Student: Which surface of the FeoA domain protein from Pseudoramibacter does this antibody Fv cover?

The target: MWCFAAPSDAARCQIKRRSAHEKWKEEREEDMPLSLADLNTEYQIKFIRGKDEVIKHMNDLGFVLGATVKPIQKLGGNLIVQIKESRVAIDKSMADKIIV

The starting heavy and light chains: VH: QVQLQQSDAELVKPGASVKISCKASGYTLTSQLFHWAKQKPEQGLEWIGYIESVFGITKYNEKFKGKATLTADKSSSTAYMQLNSLTSEDSAVYFCKRLDLEHWGQGTTLTVSS VL: DIQMTQSPASLSVSVGETVTITCRASENIDDTLAWYQQKQGKSPQLLVYATDNLEDGVPSRFSGSGSGTQYSLKINSLQSEDFGSYYCQHSYLMVLTFGGGTRLEIK

Computed backbone of the complex, before any changes:
């Protein structure tokens, strides 16, 4: 039991005693493509992967860094997303590039 | 449930132009994106391009640049394809699809005959 | 641009046989592969999307598989209503490309 060697070790023990749920949640939130995000849940866009043309297309539709996005429905490999007050459809390959 | 309704079959002379429509009925999206495809009799499918209804963003298969012009009307949920300088090679069935749907429209048959 | 090579171009098979149709992409298409069935005079009907997801109402004898550049559609225990043409299609980065098609004829 190496957590109890000293008071400073008690502080590190507290850090190491973070629940598996808290660690799992943090890892889940770091890099998640929009295609895997939960429906009817709001996320903020962290970045968009891809060539400049793809990024420009997404930006024109309102998918910009820091924007709030909410997946609404999956239809035939496509995703309906609410971005601001707009609802738009994107395919899986585009949703994979949007990181939330 | 959203349905796609394409305009009726067309019989036209070489050199003319034609405008085919594709109307989506049912739920609407703020931005609607329509794909178009061509199928010659007893042949395969060939992608023409897409049009996005809010900003008019298009992308064309290089083979169809200059032949096809894609437009859309957001308020009526209708996409249009104009085909110019028609020849017998343009005789085909043309299909449209809104990005979020599972299937293509019913098709519009174009016959170019002198 | 990404080429799609579909094979075979045609097949003549008996009811009850198992059929496999393949598509090869010239570049990785990130599982954006769909399979369509087309009856003569009809529009293409979706069978499988995103490589291996069966569209609602499609019989379980159809299945898709693959990744990267190679994809397959398998039809187990072929039925007489399965005749027609089959097409693969990628939708990678909003560009669509169709395979050349496979005409399936039932003996």
């Amino acid at each position: 039991m190496w957590c109890f060697a000293a008071p400073s070790d008690a502080a590190r023990c507290q850090i190491k005693r973070r629940s598996a749920h808290e660690k799992w949640k943090e890892e889940r939130e770091e890099d998640m493509p929009l295609s895997l995000a939960d429906l009817n849940t709001e996320y903020q866009i962290k970045f968009i992967r891809g060539k400049d043309e793809v990024i420009k297309h997404m930006n024109d539709l309102g998918f910009v860094l820091g924007a709030t996005v909410k997946p609404i429905q999956k239809l035939g490999g496509n995703l309906i997303v609410q971005i601001k007050e707009s609802r738009v459809a994107i395919d899986k390959s585009m949703a994979d590039k949007i990181i939330v | 449930q959203v349905q796609l309704q394409q305009s009726d079959a067309e019989l036209v002379k070489p050199g003319a132009s034609v405008k085919i429509s594709c109307k989506a009925s049912g739920y609407t999206l703020t931005s609607q994106l329509f794909h178009w495809a061509k199928q010659k009799p007893e042949q395969g499918l060939e992608w023409i391009g897409y049009i996005e209804s809010v900003f008019g963003i298009t992308k064309y298969n290089e083979k169809f640049k200059g032949k096809a012009t894609l437009t859309a009307d957001k308020s009526s949920s209708t996409a249009y394809m104009q085909l110019n300088s028609l020849t017998s090679e343009d005789s085909a069935v043309y299909f449209c699809k809104r990005l979020d749907l599972e299937h293509w429209g019913q098709g519009t048959t174009l016959t170019v005959s002198s | 641009d990404i080429q799609m090579t579909q094979s075979p171009a045609s097949l003549s098979v008996s009811v009850g046989e198992t059929v496999t149709i393949t598509c090869r992409a010239s570049e990785n298409i990130d599982d954006t592969l769909a399979w369509y069935q087309q009856k003569q005079g009809k529009s293409p009907q979706l069978l499988v999307y995103a490589t291996d997801n069966l569209e609602d109402g499609v019989p379980s004898r159809f299945s898709g598989s693959g990744s990267g550049t190679q994809y397959s559609l398998k039809i187990n225990s072929l039925q007489s209503e399965d005749f027609g043409s089959y097409y693969c299609q990628h939708s990678y980065l909003m560009v669509l490309t169709f395979g050349g098609g496979t005409r399936l004829e039932i003996k």

Tutor: A patch of strands and loops flanked by helices. Numbering is sequential along each chain. Every structure and binding verdict here is computed, not measured.

Student: Take heavy Tyr27Phe with heavy Phe55Met. Tyr27 grazes target Leu75 and Ile80; Phe55 lies against target Asp60. How should this mutant rank against the start?

Tutor: About level in predicted binding, so the start stays the running best. Phe27 has no steady contact, and Met55 meets target Leu61, perhaps trading one greasy contact for another.

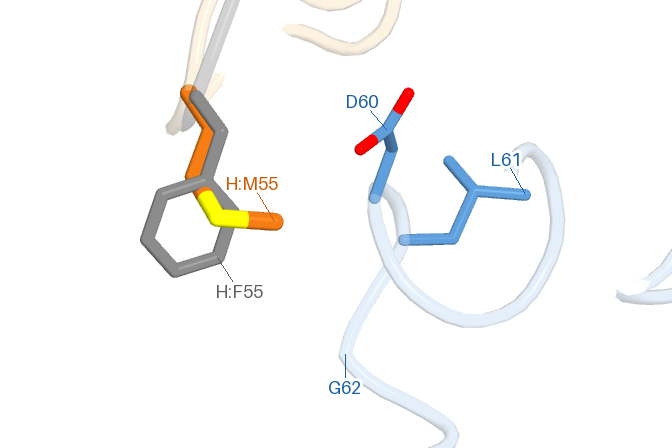
Heavy Phe55Met by target Asp60, Leu61 and Gly62, overlaid on the new pose, with the old side chain gray, the new orange and the target blue. These views use one predicted model apiece and draw its polar contacts as dashes; a bond that most other predictions lack is treated as absent in the text.

Student: Heavy Ser31Gln with light Ser91Glu? Ser31 touches target Val88 and pairs backbones with Arg87; Ser91 brushes target Asp91 and Ser93. Does this bind less well?

Tutor: Yes, less well in the prediction, with no reliable pose. Either longer side chain might crowd the interface.

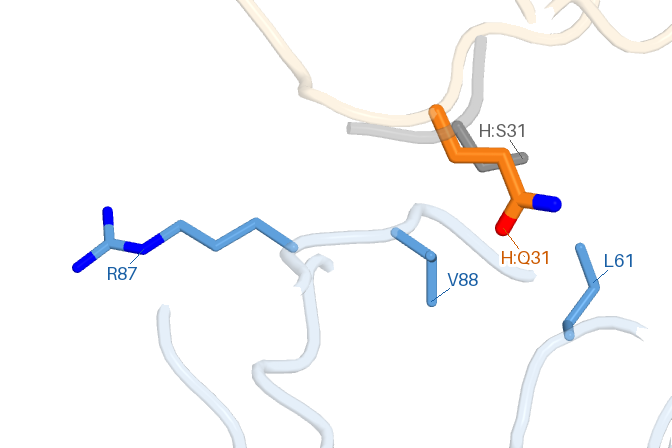
Heavy Ser31Gln on the earlier pose, near target Leu61, Arg87 and Val88.

Student: Light Tyr49 rests on target Gly76 and Gly77, and light Tyr92 on target Ser93. Do Tyr49Met and Tyr92Arg together enhance binding?

Tutor: No, predicted binding is diminished. The pose is uncertain, so contacts cannot say which swap hurts.

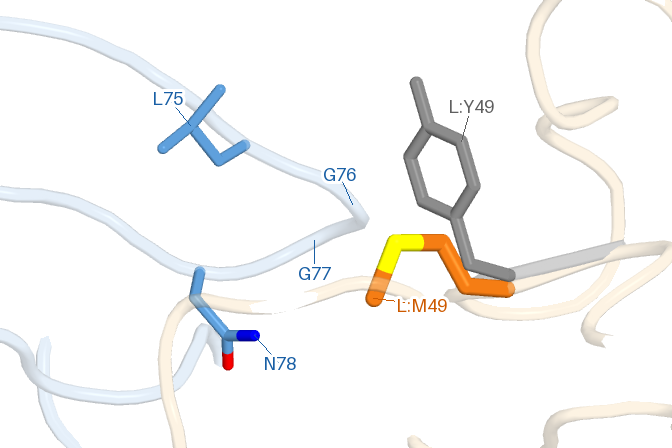
Light Tyr49Met on the earlier pose, beside target Leu75 through Asn78.

Student: Heavy Leu99 contacts target Asn78, Ala89 and Ile90, with a backbone hydrogen bond to Asn78. Where does Leu99His rank?

Tutor: Below the running best, as modelled, without a trustworthy pose. A polar ring probably suits this partly greasy spot poorly.

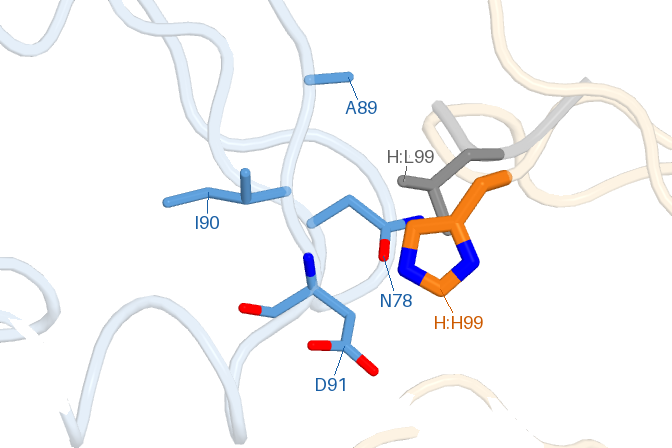
Heavy Leu99His on the earlier pose, near target Asn78, Ala89, Ile90 and Asp91.

Student: Now heavy Ser31Thr with heavy Leu33Asn. Ser31 sits along target Arg87 and Val88; Leu33 has no steady partner. Is binding weaker?

Tutor: No, it is predicted stronger, making this the running best. Thr31 nestles against target Arg87 and Val88, while Asn33 grazes Ala89. Threonine's extra methyl may improve packing, though either swap could be responsible.

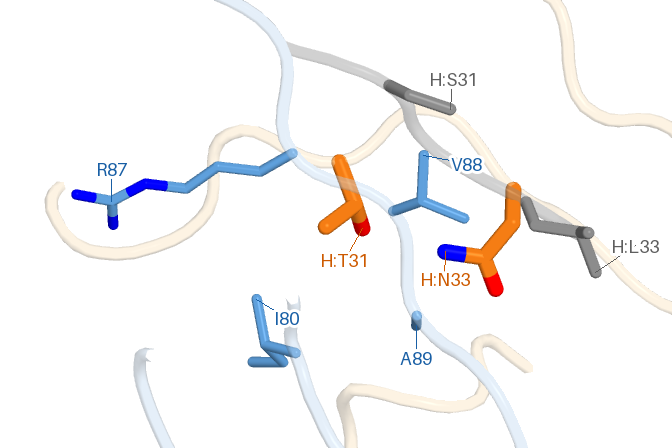
Heavy Ser31Thr and Leu33Asn overlaid on the new pose, by target Ile80, Arg87, Val88 and Ala89.

Student: Heavy Glu52, in CDR-H2, leans on target Leu61. Does Glu52Gly enhance binding?

Tutor: No, computed binding falls sharply. Glycine loses that contact, and heavy Phe55 leaves target Val88. Glutamate's carbon stem likely covers the leucine and supports the loop.

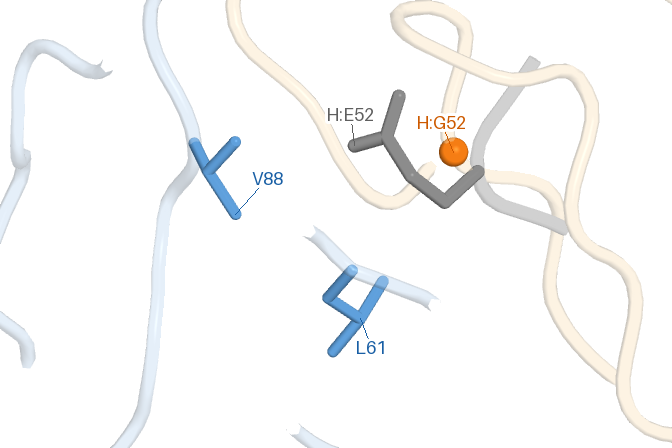
Heavy Glu52Gly near target Leu61 and Val88.

Student: Light Leu93 touches target Val54, Ser93, Met94 and Lys97, and its backbone hydrogen-bonds to Asp91 and Ser93. How does Leu93Gln rank?

Tutor: Far below the running best in the prediction. Glutamine keeps the hydrogen bonds but packs only against target Val54 and Met94, suggesting this niche wants a hydrophobic side chain.

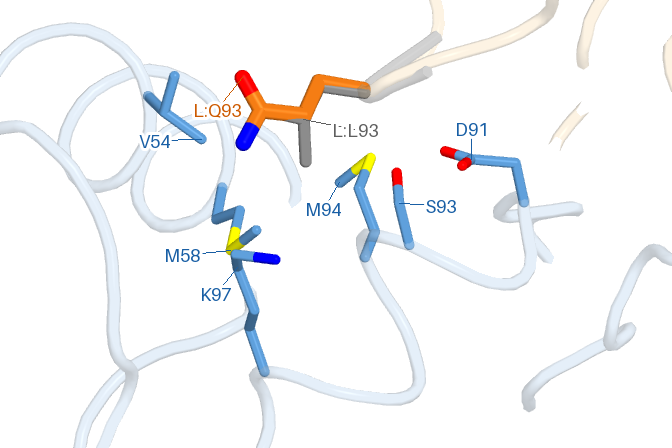
Light Leu93Gln among target Val54, Met58, Asp91, Ser93, Met94 and Lys97.

Student: Heavy Thr31 contacts target Arg87 and Val88, and heavy Glu52 target Leu61. Do Thr31Ser and Glu52Thr together bind less well?

Tutor: Yes, less well as modelled. Ser31 keeps both partners, but Thr52 hardly reaches target Leu61. Lost reach would fit the glycine result, though Ser31 may contribute.

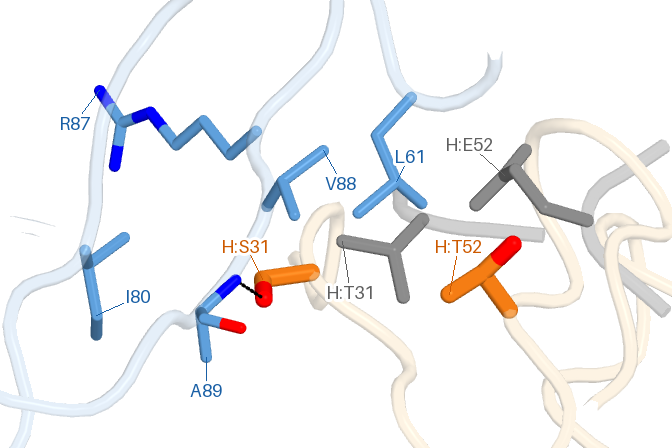
Heavy Thr31Ser and Glu52Thr near target Leu61, Ile80, Arg87, Val88 and Ala89.

Student: Heavy Leu29 now lacks a steady contact, and heavy Glu102 touches target Leu75. Do Leu29Val and Glu102His enhance binding?

Tutor: Yes, predicted binding is enhanced, and both carry forward. Val29 meets target Ile80, and His102 hydrogen-bonds to target Gly76's backbone, which glycine leaves accessible. Either could help.

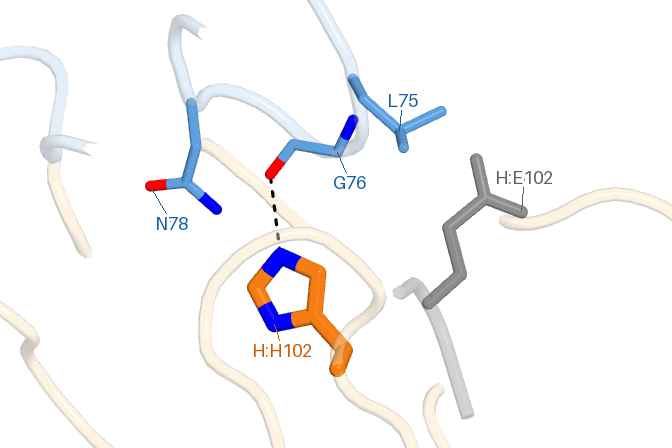
Heavy Glu102His beside target Leu75, Gly76 and Asn78.

Student: Heavy Thr30 just skims target Arg87. Where does Thr30Asp rank?

Tutor: Level in the prediction, so Thr30 stays. Aspartate also just skims the arginine, apparently forming no salt bridge.

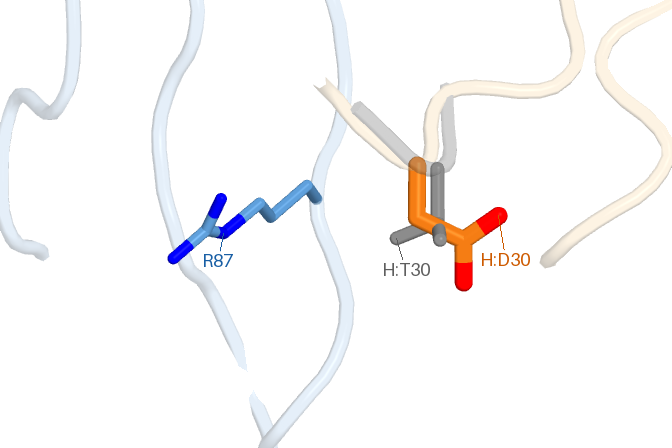
Heavy Thr30Asp near target Arg87.

Student: Light Tyr49 covers target Gly76 and Gly77; light Leu93 occupies the niche by target Val54 and Met94. Do Tyr49Trp and Leu93Asn together weaken binding?

Tutor: Yes, greatly, by prediction, and no dependable pose emerges. Another polar residue at 93 echoes the glutamine result, but tryptophan's bulk could also matter.

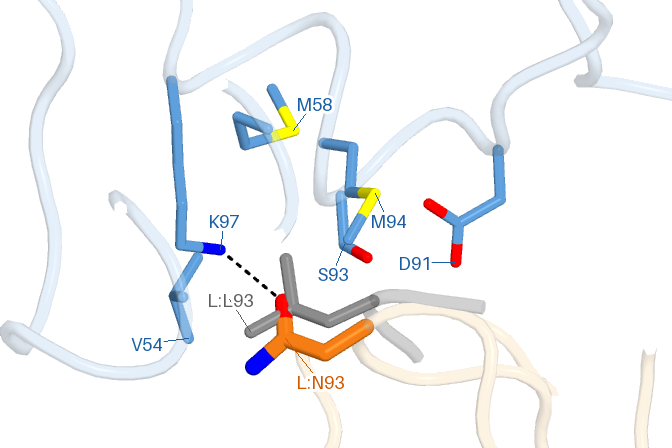
Light Leu93Asn among target Val54, Met58, Asp91, Ser93, Met94 and Lys97.

Student: Light Thr32, in CDR-L1, touches target Ser93. Does Thr32Asp enhance binding?

Tutor: Yes, computed binding improves, giving a new running best. Asp32 only brushes target Asp91 and Lys92, but light Ser91 gains a hydrogen bond to target Asp91, and heavy Leu99 packs there too. Attraction to the lysine may help settle the interface.

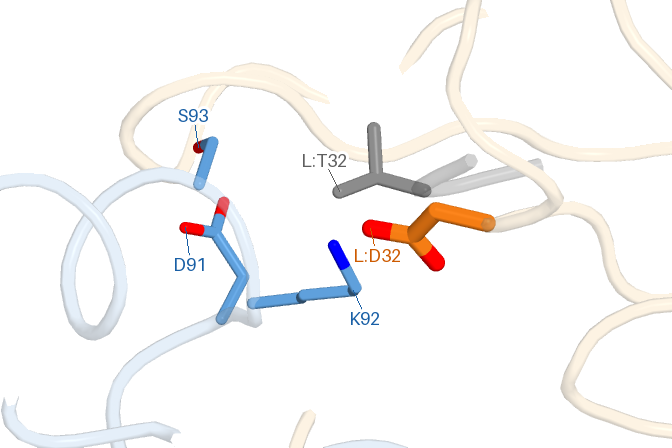
Light Thr32Asp near target Asp91, Lys92 and Ser93.

Student: Heavy Val54 grazes target Ser86; light Tyr92 lies against target Ser93 and Lys97. How does Val54Thr with Tyr92Glu rank?

Tutor: Above the running best in the prediction, so both are kept. Thr54 still grazes target Ser86, and Glu92 scarcely touches target Asp91 and Ser93. These contacts don't explain the gain.

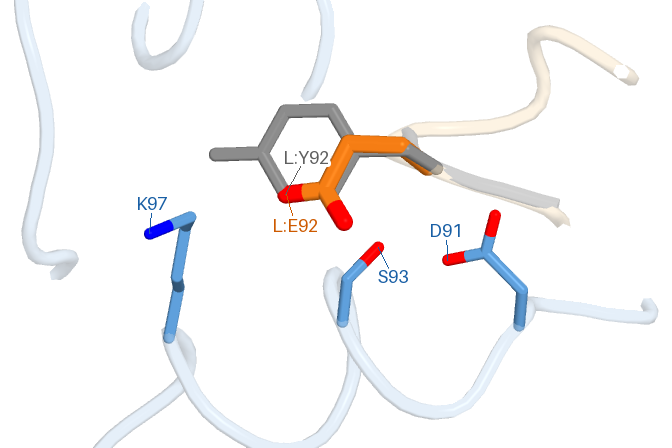
Light Tyr92Glu near target Asp91, Ser93 and Lys97.

Student: Light Ser91 hydrogen-bonds to target Asp91, which light Glu92 brushes. Do Ser91Asp and Glu92Asp together bind less well?

Tutor: Yes, far less well, as computed. Light Asp92 remains marginal, while light Asp91 loses the hydrogen bond and crowds the target's aspartate. Repulsion is the likely cause, which would also fit the earlier glutamate at 91.

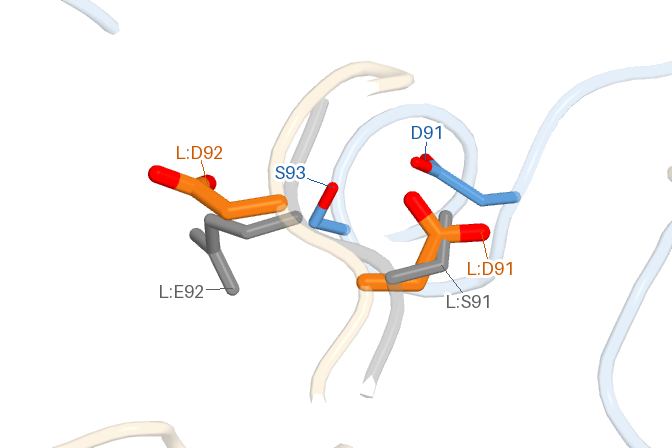
Light Ser91Asp and Glu92Asp by target Asp91 and Ser93.

Student: Heavy Ile57 rests on target Asp60 and Leu61, and light Tyr49 on target Gly76. Do Ile57Phe and Tyr49Phe enhance binding?

Tutor: No, predicted binding is diminished. Both keep their partners, and Phe57 adds target His57, so the contacts leave the loss unexplained.

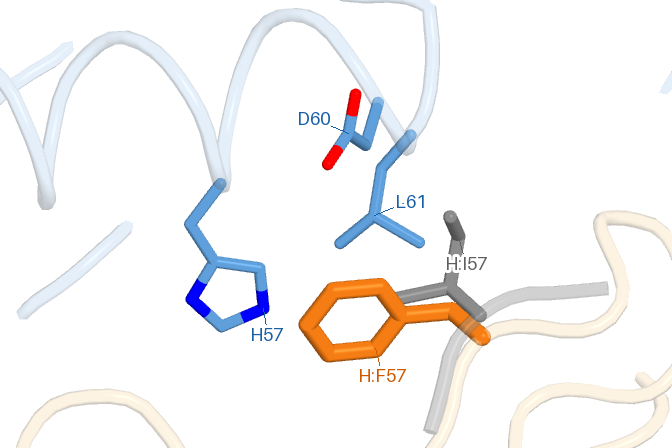
Heavy Ile57Phe against target His57, Asp60 and Leu61.

Student: Heavy Thr31 now touches target Ile80, Arg87, Val88 and Ala89; light Leu96 has no steady target contact. Where does Thr31Ser with Leu96Asp rank?

Tutor: Far below the running best, as modelled. Ser31 retains only target Ala89, and light Asp96 finds no partner. Lost packing may matter, as may a charge where the two antibody chains usually meet.

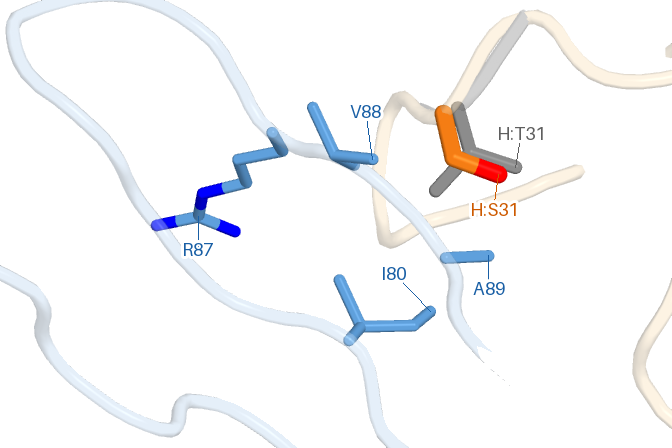
Heavy Thr31Ser by target Ile80, Arg87, Val88 and Ala89.

Student: Which design comes out best overall?

Tutor: The one with heavy Leu29Val, Ser31Thr, Leu33Asn, Val54Thr and Glu102His, plus light Thr32Asp and Tyr92Glu. It has a confident modelled interface and far better predicted binding than the start.

Its sequences: VH: QVQLQQSDAELVKPGASVKISCKASGYTVTTQNFHWAKQKPEQGLEWIGYIESTFGITKYNEKFKGKATLTADKSSSTAYMQLNSLTSEDSAVYFCKRLDLHHWGQGTTLTVSS VL: DIQMTQSPASLSVSVGETVTITCRASENIDDDLAWYQQKQGKSPQLLVYATDNLEDGVPSRFSGSGSGTQYSLKINSLQSEDFGSYYCQHSELMVLTFGGGTRLEIK

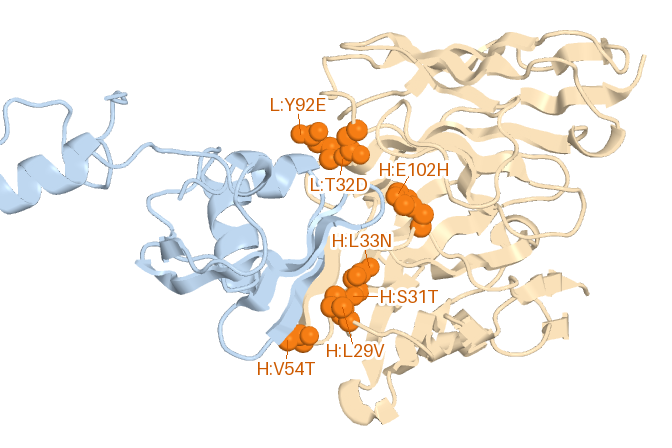
The final complex, target pale blue and binder pale orange, with changed side chains as orange spheres.

Student: What does this target want from a binder?

Tutor: The predictions favor leucine at light 93 against target Val54 and Met94, leucine at heavy 99 over target Ala89 and Ile90, and glutamate's reach at heavy 52 toward target Leu61. They favor aspartate at light 32 near target Lys92, and a small hydrogen-bond donor at light 91 facing target Asp91.

From paired swaps, they more tentatively favor heavy Val29 and Thr31 on the target's strands, heavy His102 at its glycine loop, and keeping light Tyr49. They argue against polar replacements for those two leucines, shortening heavy 52, and putting an acid at light 91 or 96.